Q: The target is a Pseudomonas polymerase beta nucleotidyltransferase domain-containing protein, possibly just one domain: MKKLDITIIKNAQRETAKLEFDRATSTLSIAFADGTQKTYSDIDIYVCFGLLRRDFNEVTFLCKGSKVNVYPSAMASQMSSGLVAYEVTMGEPDAKLVRIFDYEENNLTNDINEQIVYRNKWAESLQSH

The starting design is a 63-residue minibinder: MTIEEIIKQAELMAKGGDGYLNPFTADEIEEQIKQLKKAGLIKAYEIKKKAYEKNKKEIEELI

The predicted pose of the binder on its target:
Amino acid sequence: MKKLDITIIKNAQRETAKLEFDRATSTLSIAFADGTQKTYSDIDIYVCFGLLRRDFNEVTFLCKGSKVNVYPSAMASQMSSGLVAYEVTMGEPDAKLVRIFDYEENNLTNDINEQIVYRNKWAESLQSH
Amino acid sequence: MTIEEIIKQAELMAKGGDGYLNPFTADEIEEQIKQLKKAGLIKAYEIKKKAYEKNKKEIEELI
């Protein structure tokens, strides 16, 4: 069980939300300042974070895992439960490993399907060349 | 998979960022490396093993 704080934007205000997660069970919990709590379990913690972002679509989660261009490989998912993922640049085979809960302000989405589409587009850009 | 494709995949992994193109788990990659050595494909084995160990270490250090 790990605990950490993340920064979110809710009602145009920055605030702190508290995360708890466990790699062994692929479980993620969030507690908001207003006392709302939710818990998710799935194939990895990255997918849990996708479900969380979908449920709280009005909230902006200032995390690298929310970036459109960040998604874990099968290896990173198995080894880290998706806590470590790849930040990719279109046309570039060299991708950067990042921690999904590290702070980020730019290029964010609450829709994990947008992240899947971006990953597939990136893979296509490398295979055609 | 052809020998050329195996070498190309290993070279992409060696660039330190093929995780998105690699559909395989760590266990699956380890089995692939084992099979390359058994098949006598030593150049592909060495390239893929080195890339895999570097990638594994990088992931482990960030966890």
């Amino acid at each position: 069980m790990k605990k950490l704080d993340i920064t979110i934007i809710k009602n145009a205000q920055r605030e702190t939300a508290k995360l708890e997660f466990d790699r062994a069970t692929s479980t993620l919990s969030i507690a908001f300042a207003d006392g709302t709590q939710k818990t998710y379990s799935d194939i990895d913690i990255y997918v849990c974070f996708g479900l969380l972002r979908r449920d709280f679509n009005e909230v902006t989660f200032l995390c690298k895992g929310s970036k459109v261009n960040v998604y874990p490989s099968a290896m990173a998912s198995q080894m880290s439960s998706g806590l470590v993922a790849y930040e990719v640049t279109m046309g570039e085979p060299d991708a950067k490993l990042v921690r999904i809960f590290d702070y980020e302000e730019n290029n964010l989405t609450n829709d994990i399907n947008e992240q899947i589409v971006y990953r597939n587009k990136w893979a296509e850009s490398l295979q055609s060349h | 998979m052809t020998i050329e494709e195996i070498i190309k995949q290993a070279e992409l992994m060696a660039k330190g960022g093929d995780g998105y193109l690699n559909p395989f788990t760590a266990d699956e990659i380890e089995e692939q490396i084992k099979q390359l050595k058994k098949a006598g494909l030593i150049k592909a084995y060495e390239i893929k093993k080195k890339a895999y160990e570097k990638n594994k270490k990088e992931i482990e250090e960030l966890i």

How does it sit?

A: All structures and outcomes here are computed predictions, untested by experiment. The binder's third helix lays I59 and L62 across a greasy target patch formed by M75, A76, M79, V84 and L97. Its second helix begins against target Q78, and the preceding loop reaches target W122.

Q: Trial 1 changes binder A to P at position 26 and N to L at 55. A26 touches target Q78 and M79; N55 touches M75 and hydrogen-bonds to Y86. Is it true that binding stays about equal?

A: True, as predicted, so the start remains the parent sequence. P26 adds target M75 but loses the backbone bond to Q78, while L55 trades its hydrogen bond for packing. These exchanges may cancel.

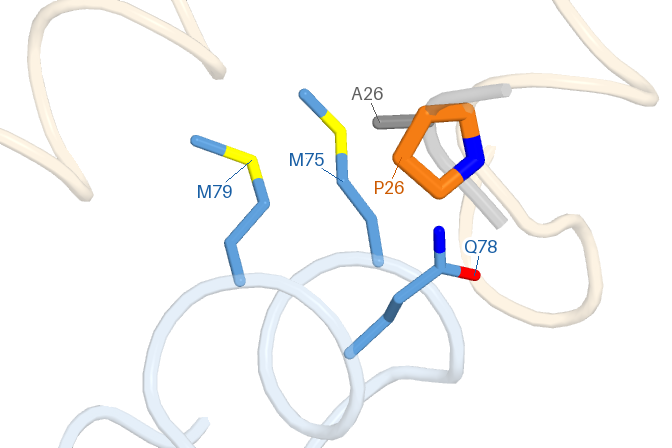
A to P at 26 beside target M75, Q78 and M79, with the old side chain gray, the new orange and target residues blue. Throughout, dashed lines are the polar contacts of just the one model drawn; the text goes by what most predictions agree on, which may be fewer bonds.

Q: Trial 2 makes G to L at 19 and I to M at 59. G19 grazes target S73 and Y86; I59 sits on the greasy patch. Does this bind less well?

A: No, just as well in the prediction. L19 reaches target P93 and the W122 helix, and M59 keeps most of the patch. Why the added contact brings no gain is unclear.

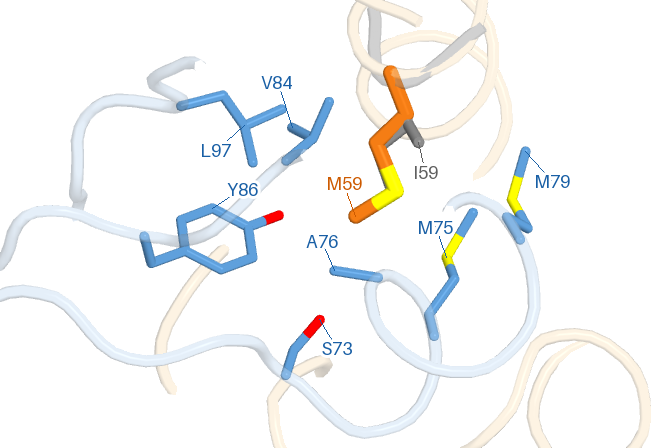
I to M at 59 among target M75, M79, Y86 and L97.

Q: Trial 3 makes P to L at 23 and F to Y at 24. P23 brushes target A74; F24 shares a backbone hydrogen bond with M75. Do we lose affinity?

A: Yes, predicted affinity falls. L23 meets target A123, but the M75 bond disappears and the binder shifts. The original pair may shape the loop.

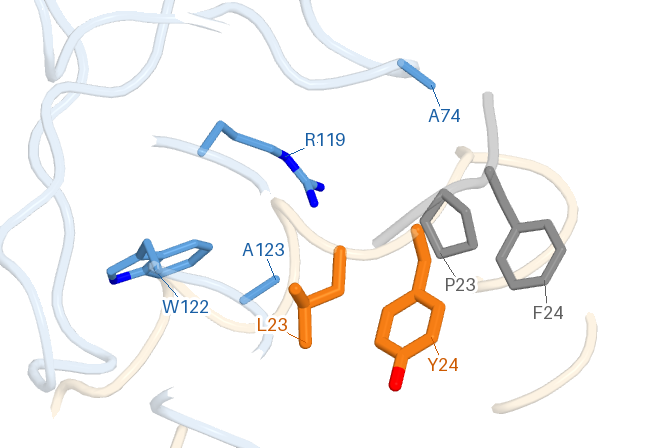
F to Y at 24 and P to L at 23, near target A74, W122 and A123.

Q: Trial 4 makes N to H at 22 and N to A at 55. N22 skims target S73 and A74; N55 contacts M75 and Y86. Harmful or helpful?

A: Helpful, the prediction says, and this becomes the parent sequence. H22 lies against target S73, Y86, R119 and W122 and hydrogen-bonds to the backbone of Y71, S73 and A74, while A55 makes little contact. A polar ring plausibly suits this aromatic site, though neither mutation is tested alone.

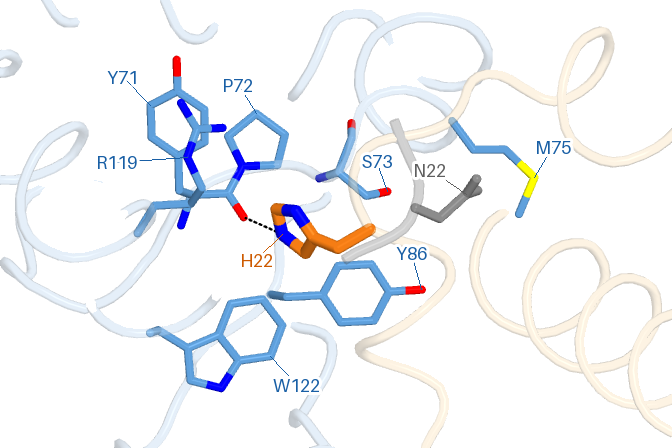
N to H at 22 among target Y71, S73, Y86, R119 and W122.

Q: Trial 5 makes H to L at 22, in that site, I to T at 59, on the greasy patch, and I to Q at 63, against target R23 and S80. About equal binding: true or false?

A: False; predicted binding is far worse. L22 loses the ring's hydrogen bonds, and T59 loses target M75, A76 and L97, although Q63 bonds to R23. Threonine may be too small and polar for the patch.

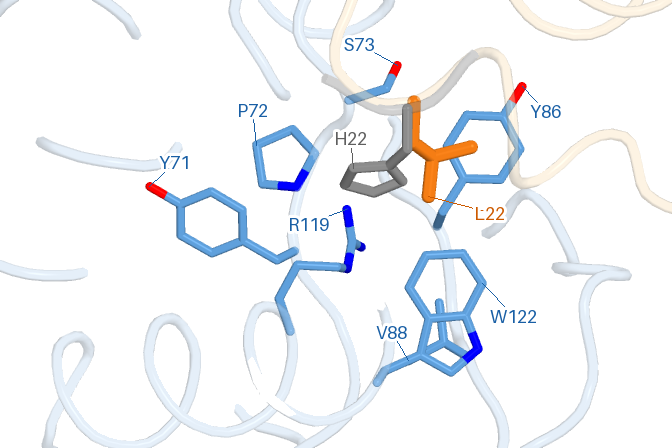
H to L at 22 beside target S73, Y86 and W122.

Q: Trial 6 makes F to L at 24, A to W at 26 and E to Y at 58. F24 bonds to target M75, A26 touches M75 and Q78, and E58 grazes L97. Is binding weaker?

A: Yes, it is modelled as weaker. W26 and Y58 keep much the same partners, but L24 loses the backbone bond, perhaps reflecting an altered loop.

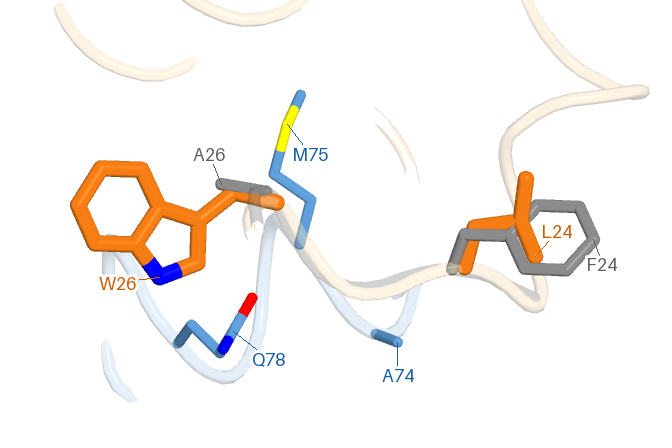
A to W at 26 and F to L at 24, near target A74, M75 and Q78.

Q: Trial 7 makes G to M at 19 and F to P at 24, whose backbones bond to target P93 and M75 respectively. Does that cost affinity?

A: Yes, computed affinity falls sharply. Both bonds vanish, the binder moves, and the backbone of M19 finds target Q127. Proline lacks an amide hydrogen and restricts the backbone, which may distort this loop.

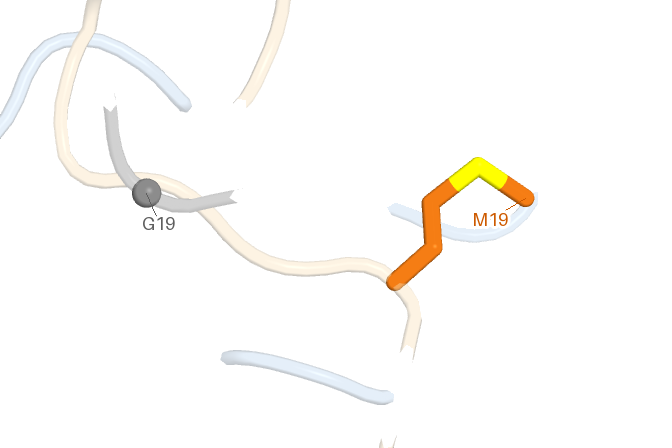
G to M at 19, with the old binder laid onto the new pose and no target residue near enough to draw.

Q: Trial 8 makes E to K at 58, I to K at 59 and E to T at 61. I59 covers the greasy patch; the glutamates skim target L97 and R99. Does this help or harm?

A: It harms predicted binding greatly. K58 and T61 stay peripheral. K59 keeps the patch contacts and bonds to target Y86, but burying its charge is probably costly.

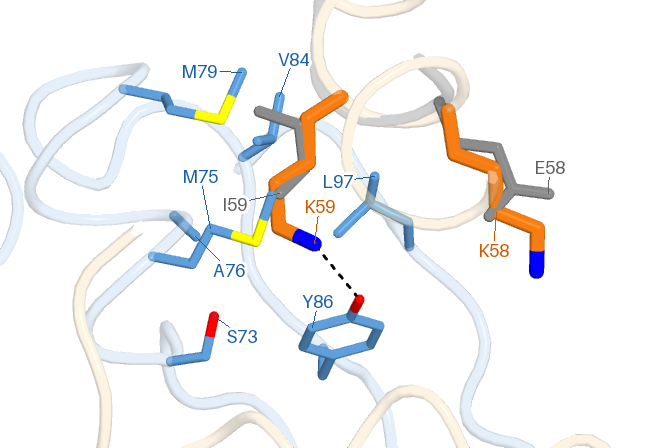
I to K at 59 and E to K at 58, by target M75, M79, Y86 and L97.

Q: Trial 9 makes Y to A at 20, T to I at 25 and L to S at 62. Y20 touches target P93 and L126, T25 grazes Q78, and L62 rests on V84 and L97 through R99. Would a claim of equal binding hold?

A: No; expected binding is far worse. A20 scarcely reaches the target, I25 has no lasting contact, S62 keeps only a backbone bond to target R99, and the binder shifts. Lost hydrophobic packing is a likely cause.

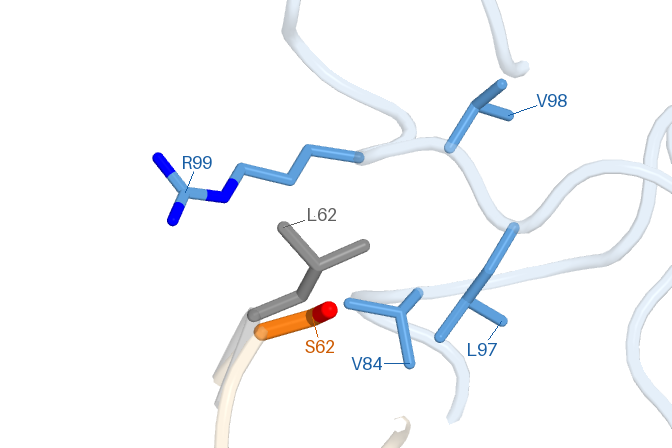
L to S at 62 beside target V84, L97, V98 and R99.

Q: Trial 10 makes G to K at 19, which bonds to target P93, and L to Y at 62, which rests on target V84 and L97. Does it bind less well?

A: Yes, less well by prediction. K19 leaves target P93 for W122, A123 and L126. Y62 keeps leucine's partners and adds a bond to the L97 backbone. The loop may lose its seating, or tyrosine may fit less snugly.

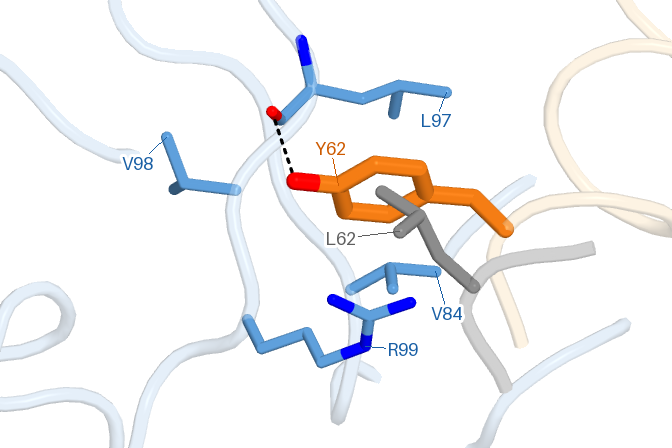
L to Y at 62 against target V84, L97, V98 and R99.

Q: Trial 11 makes G to M at 19 and Y to W at 20, both touching target P93. Is affinity lost?

A: No, predicted affinity is kept, and the parent sequence stays. W20 makes no stable contact, but M19 lies against target W122, A123 and L126, possibly compensating.

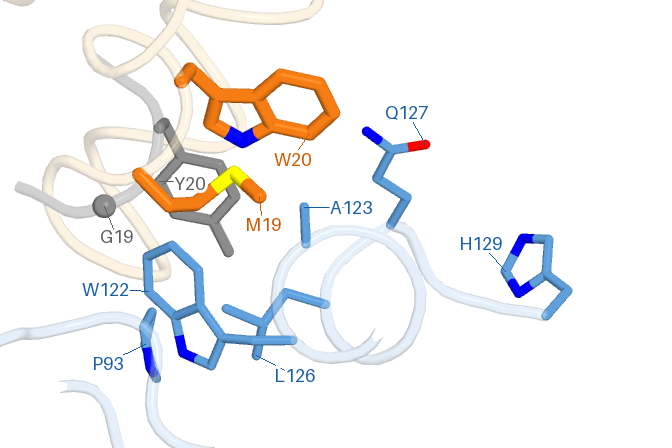
G to M at 19 and Y to W at 20, near target P93, W122 and L126.

Q: Trial 12 makes A to V at 10 and L to K at 12, in the first helix. A10 has no regular partner; L12 brushes target H129. Harmful or helpful?

A: Helpful, as modelled, and both mutations enter the parent sequence. V10 stays off the target, K12 only grazes target Q127, and the bonds from binder H22 to target Y71 and binder F24 to target M75 disappear. The contacts don't explain the gain.

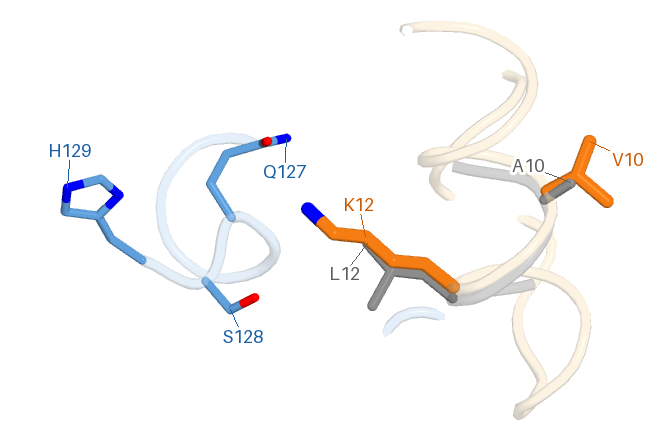
L to K at 12 and A to V at 10, with target Q127, S128 and H129.

Q: Trial 13 reverts H to N at 22 and A to N at 55. H22 touches target S73, A74, Y86 and W122; A55 skims M75 and Y86. True or false: binding is about equal?

A: True, by prediction, so the parent sequence stands. N22 keeps those partners and bonds to target R119; N55 regains its Y86 bond. The earlier advantage seems to depend on the surrounding sequence.

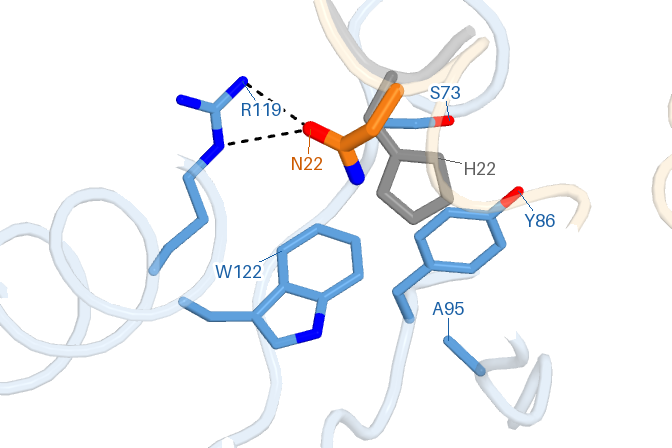
H to N at 22 among target S73, Y86, R119 and W122.

Q: Trial 14 makes D to F at 18 and L to V at 62. D18 bonds to target P93 and sits near the similarly negative D94; L62 covers V84 and L97 through R99. Is binding poorer?

A: Yes, computed binding is poorer. F18 removes the like-charge pairing and bonds to target D94 through its backbone, but V62 loses V98. Valine may be too short.

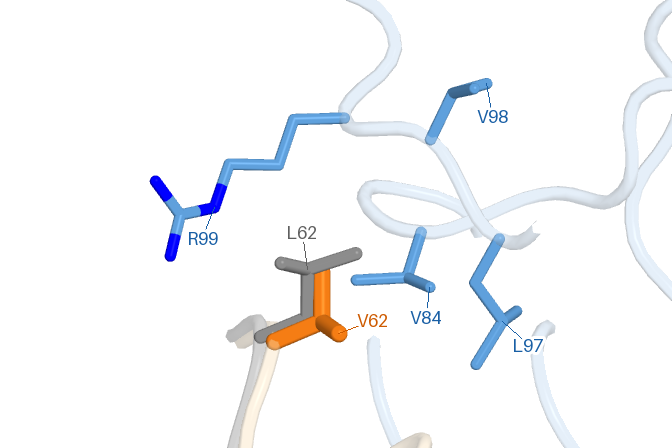
L to V at 62 beside target V84, L97, V98 and R99.

Q: Trial 15 makes D to P at 18, G to A at 19 and A to L at 26. D18 and G19 bond to target P93; A26 touches M75 and Q78. Do we lose affinity?

A: No, we gain predicted affinity, and all three carry forward. P18 rests on target Y86 and D94, A19 keeps its bond while nestling against P93 and W122, and L26 adds M79. Less repulsion and more hydrophobic contact may both contribute.

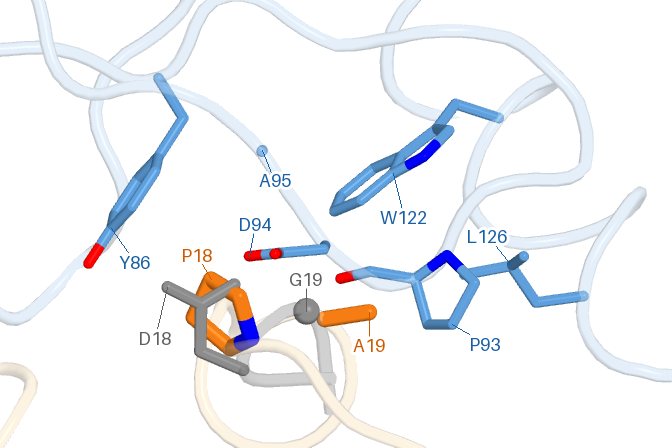
D to P at 18 and G to A at 19, by target Y86, P93, D94 and W122.

Q: Trial 16 makes E to Q at 58, which grazes target L97, and E to L at 60, which lies on target M79. Help or harm?

A: Harm, according to the prediction. Contacts are unchanged, so they offer no explanation; losing negative charge might matter.

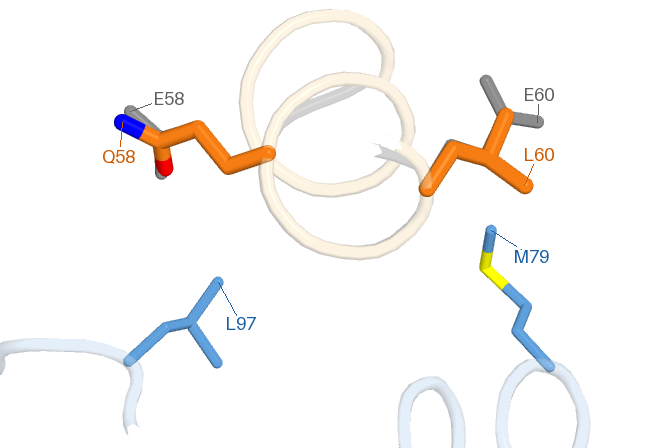
E to L at 60 and E to Q at 58, near target M79 and L97.

Q: Trial 17 makes K to Y at 48 and K to E at 54, third-helix positions without lasting target contact. Is it true that binding is about equal?

A: False; the variant is predicted to bind worse. Neither new residue engages the target, so any cause is presumably indirect.

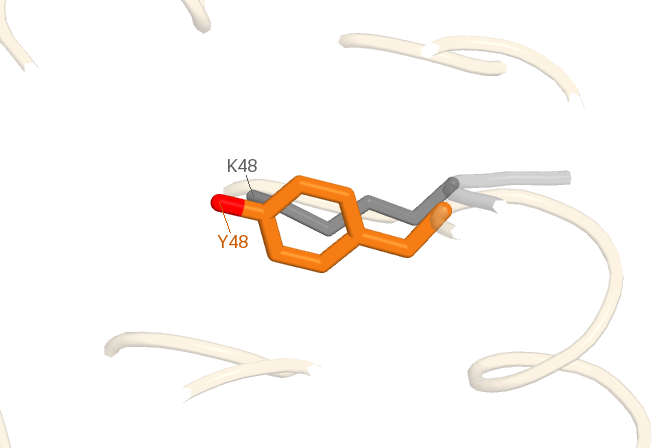
K to Y at 48, with no target residue close enough to draw.

Q: Trial 18 makes E to K at 31 and Q to H at 32, both off the interface in the second helix. Does it bind less well?

A: Yes, less well as modelled. Both remain off the interface, leaving the loss unexplained.

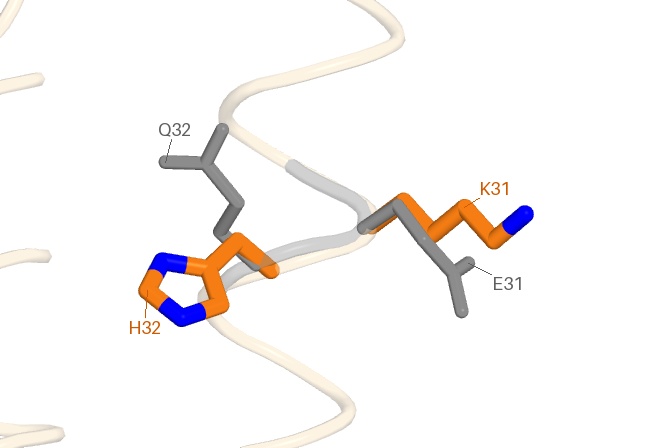
E to K at 31 and Q to H at 32, with no target residue within drawing range.

Q: Trial 19 makes L to F at 26, K to N at 56 and L to Y at 62. L26 and K56 both touch target M75 and M79; L62 covers V84 and L97 through R99. Does affinity drop?

A: Yes, predicted affinity drops steeply. F26 and Y62 keep their partners, but N56 loses target M75, and the binder loop loses contacts at P18 and its A19 bond to target P93. The larger rings may unseat the loop, though no mutation is isolated.

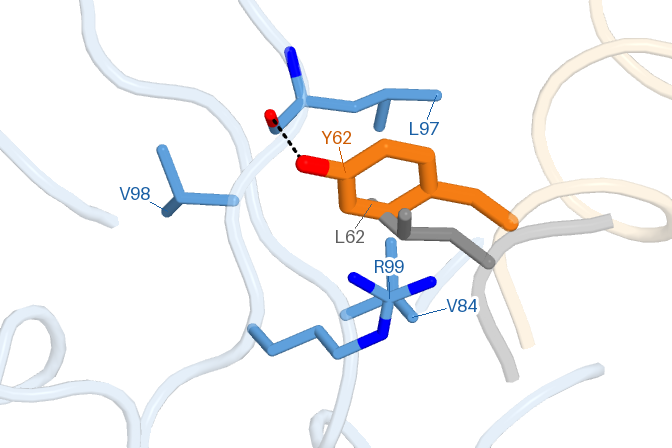
L to Y at 62 among target V84, L97, V98 and R99.

Q: Which design comes out best?

A: The one from trial 15: MTIEEIIKQVEKMAKGGPAYLHPFTLDEIEEQIKQLKKAGLIKAYEIKKKAYEKAKKEIEELI

It carries V10, K12, P18, A19, H22, L26 and A55, and is predicted to bind far better than the start, with a confidently modelled interface.

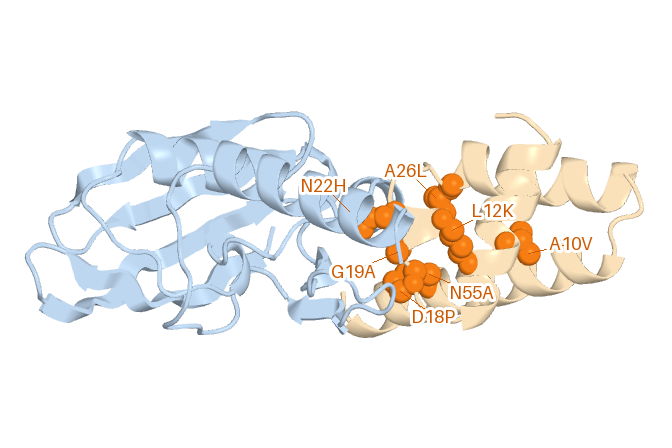
The final complex, with the target pale blue, the binder pale orange and side chains that differ from the start as orange spheres.

Q: What does this target want from a binder?

A: The predictions favor aliphatic side chains on its greasy patch: leucine at binder position 26, isoleucine or perhaps methionine at 59, and leucine at 62. In the binder loop, they favor uncharged P18 beside target D94, small A19 bonded to target P93, histidine or asparagine at 22 against target Y86 and W122, and keeping F24.

They disfavor polar or charged residues at binder position 59, smaller or aromatic ones at 62, and replacing F24. Since these mutations always come with others, each preference is an inference. Positions off the interface also need care, because changes there move predicted binding in both directions.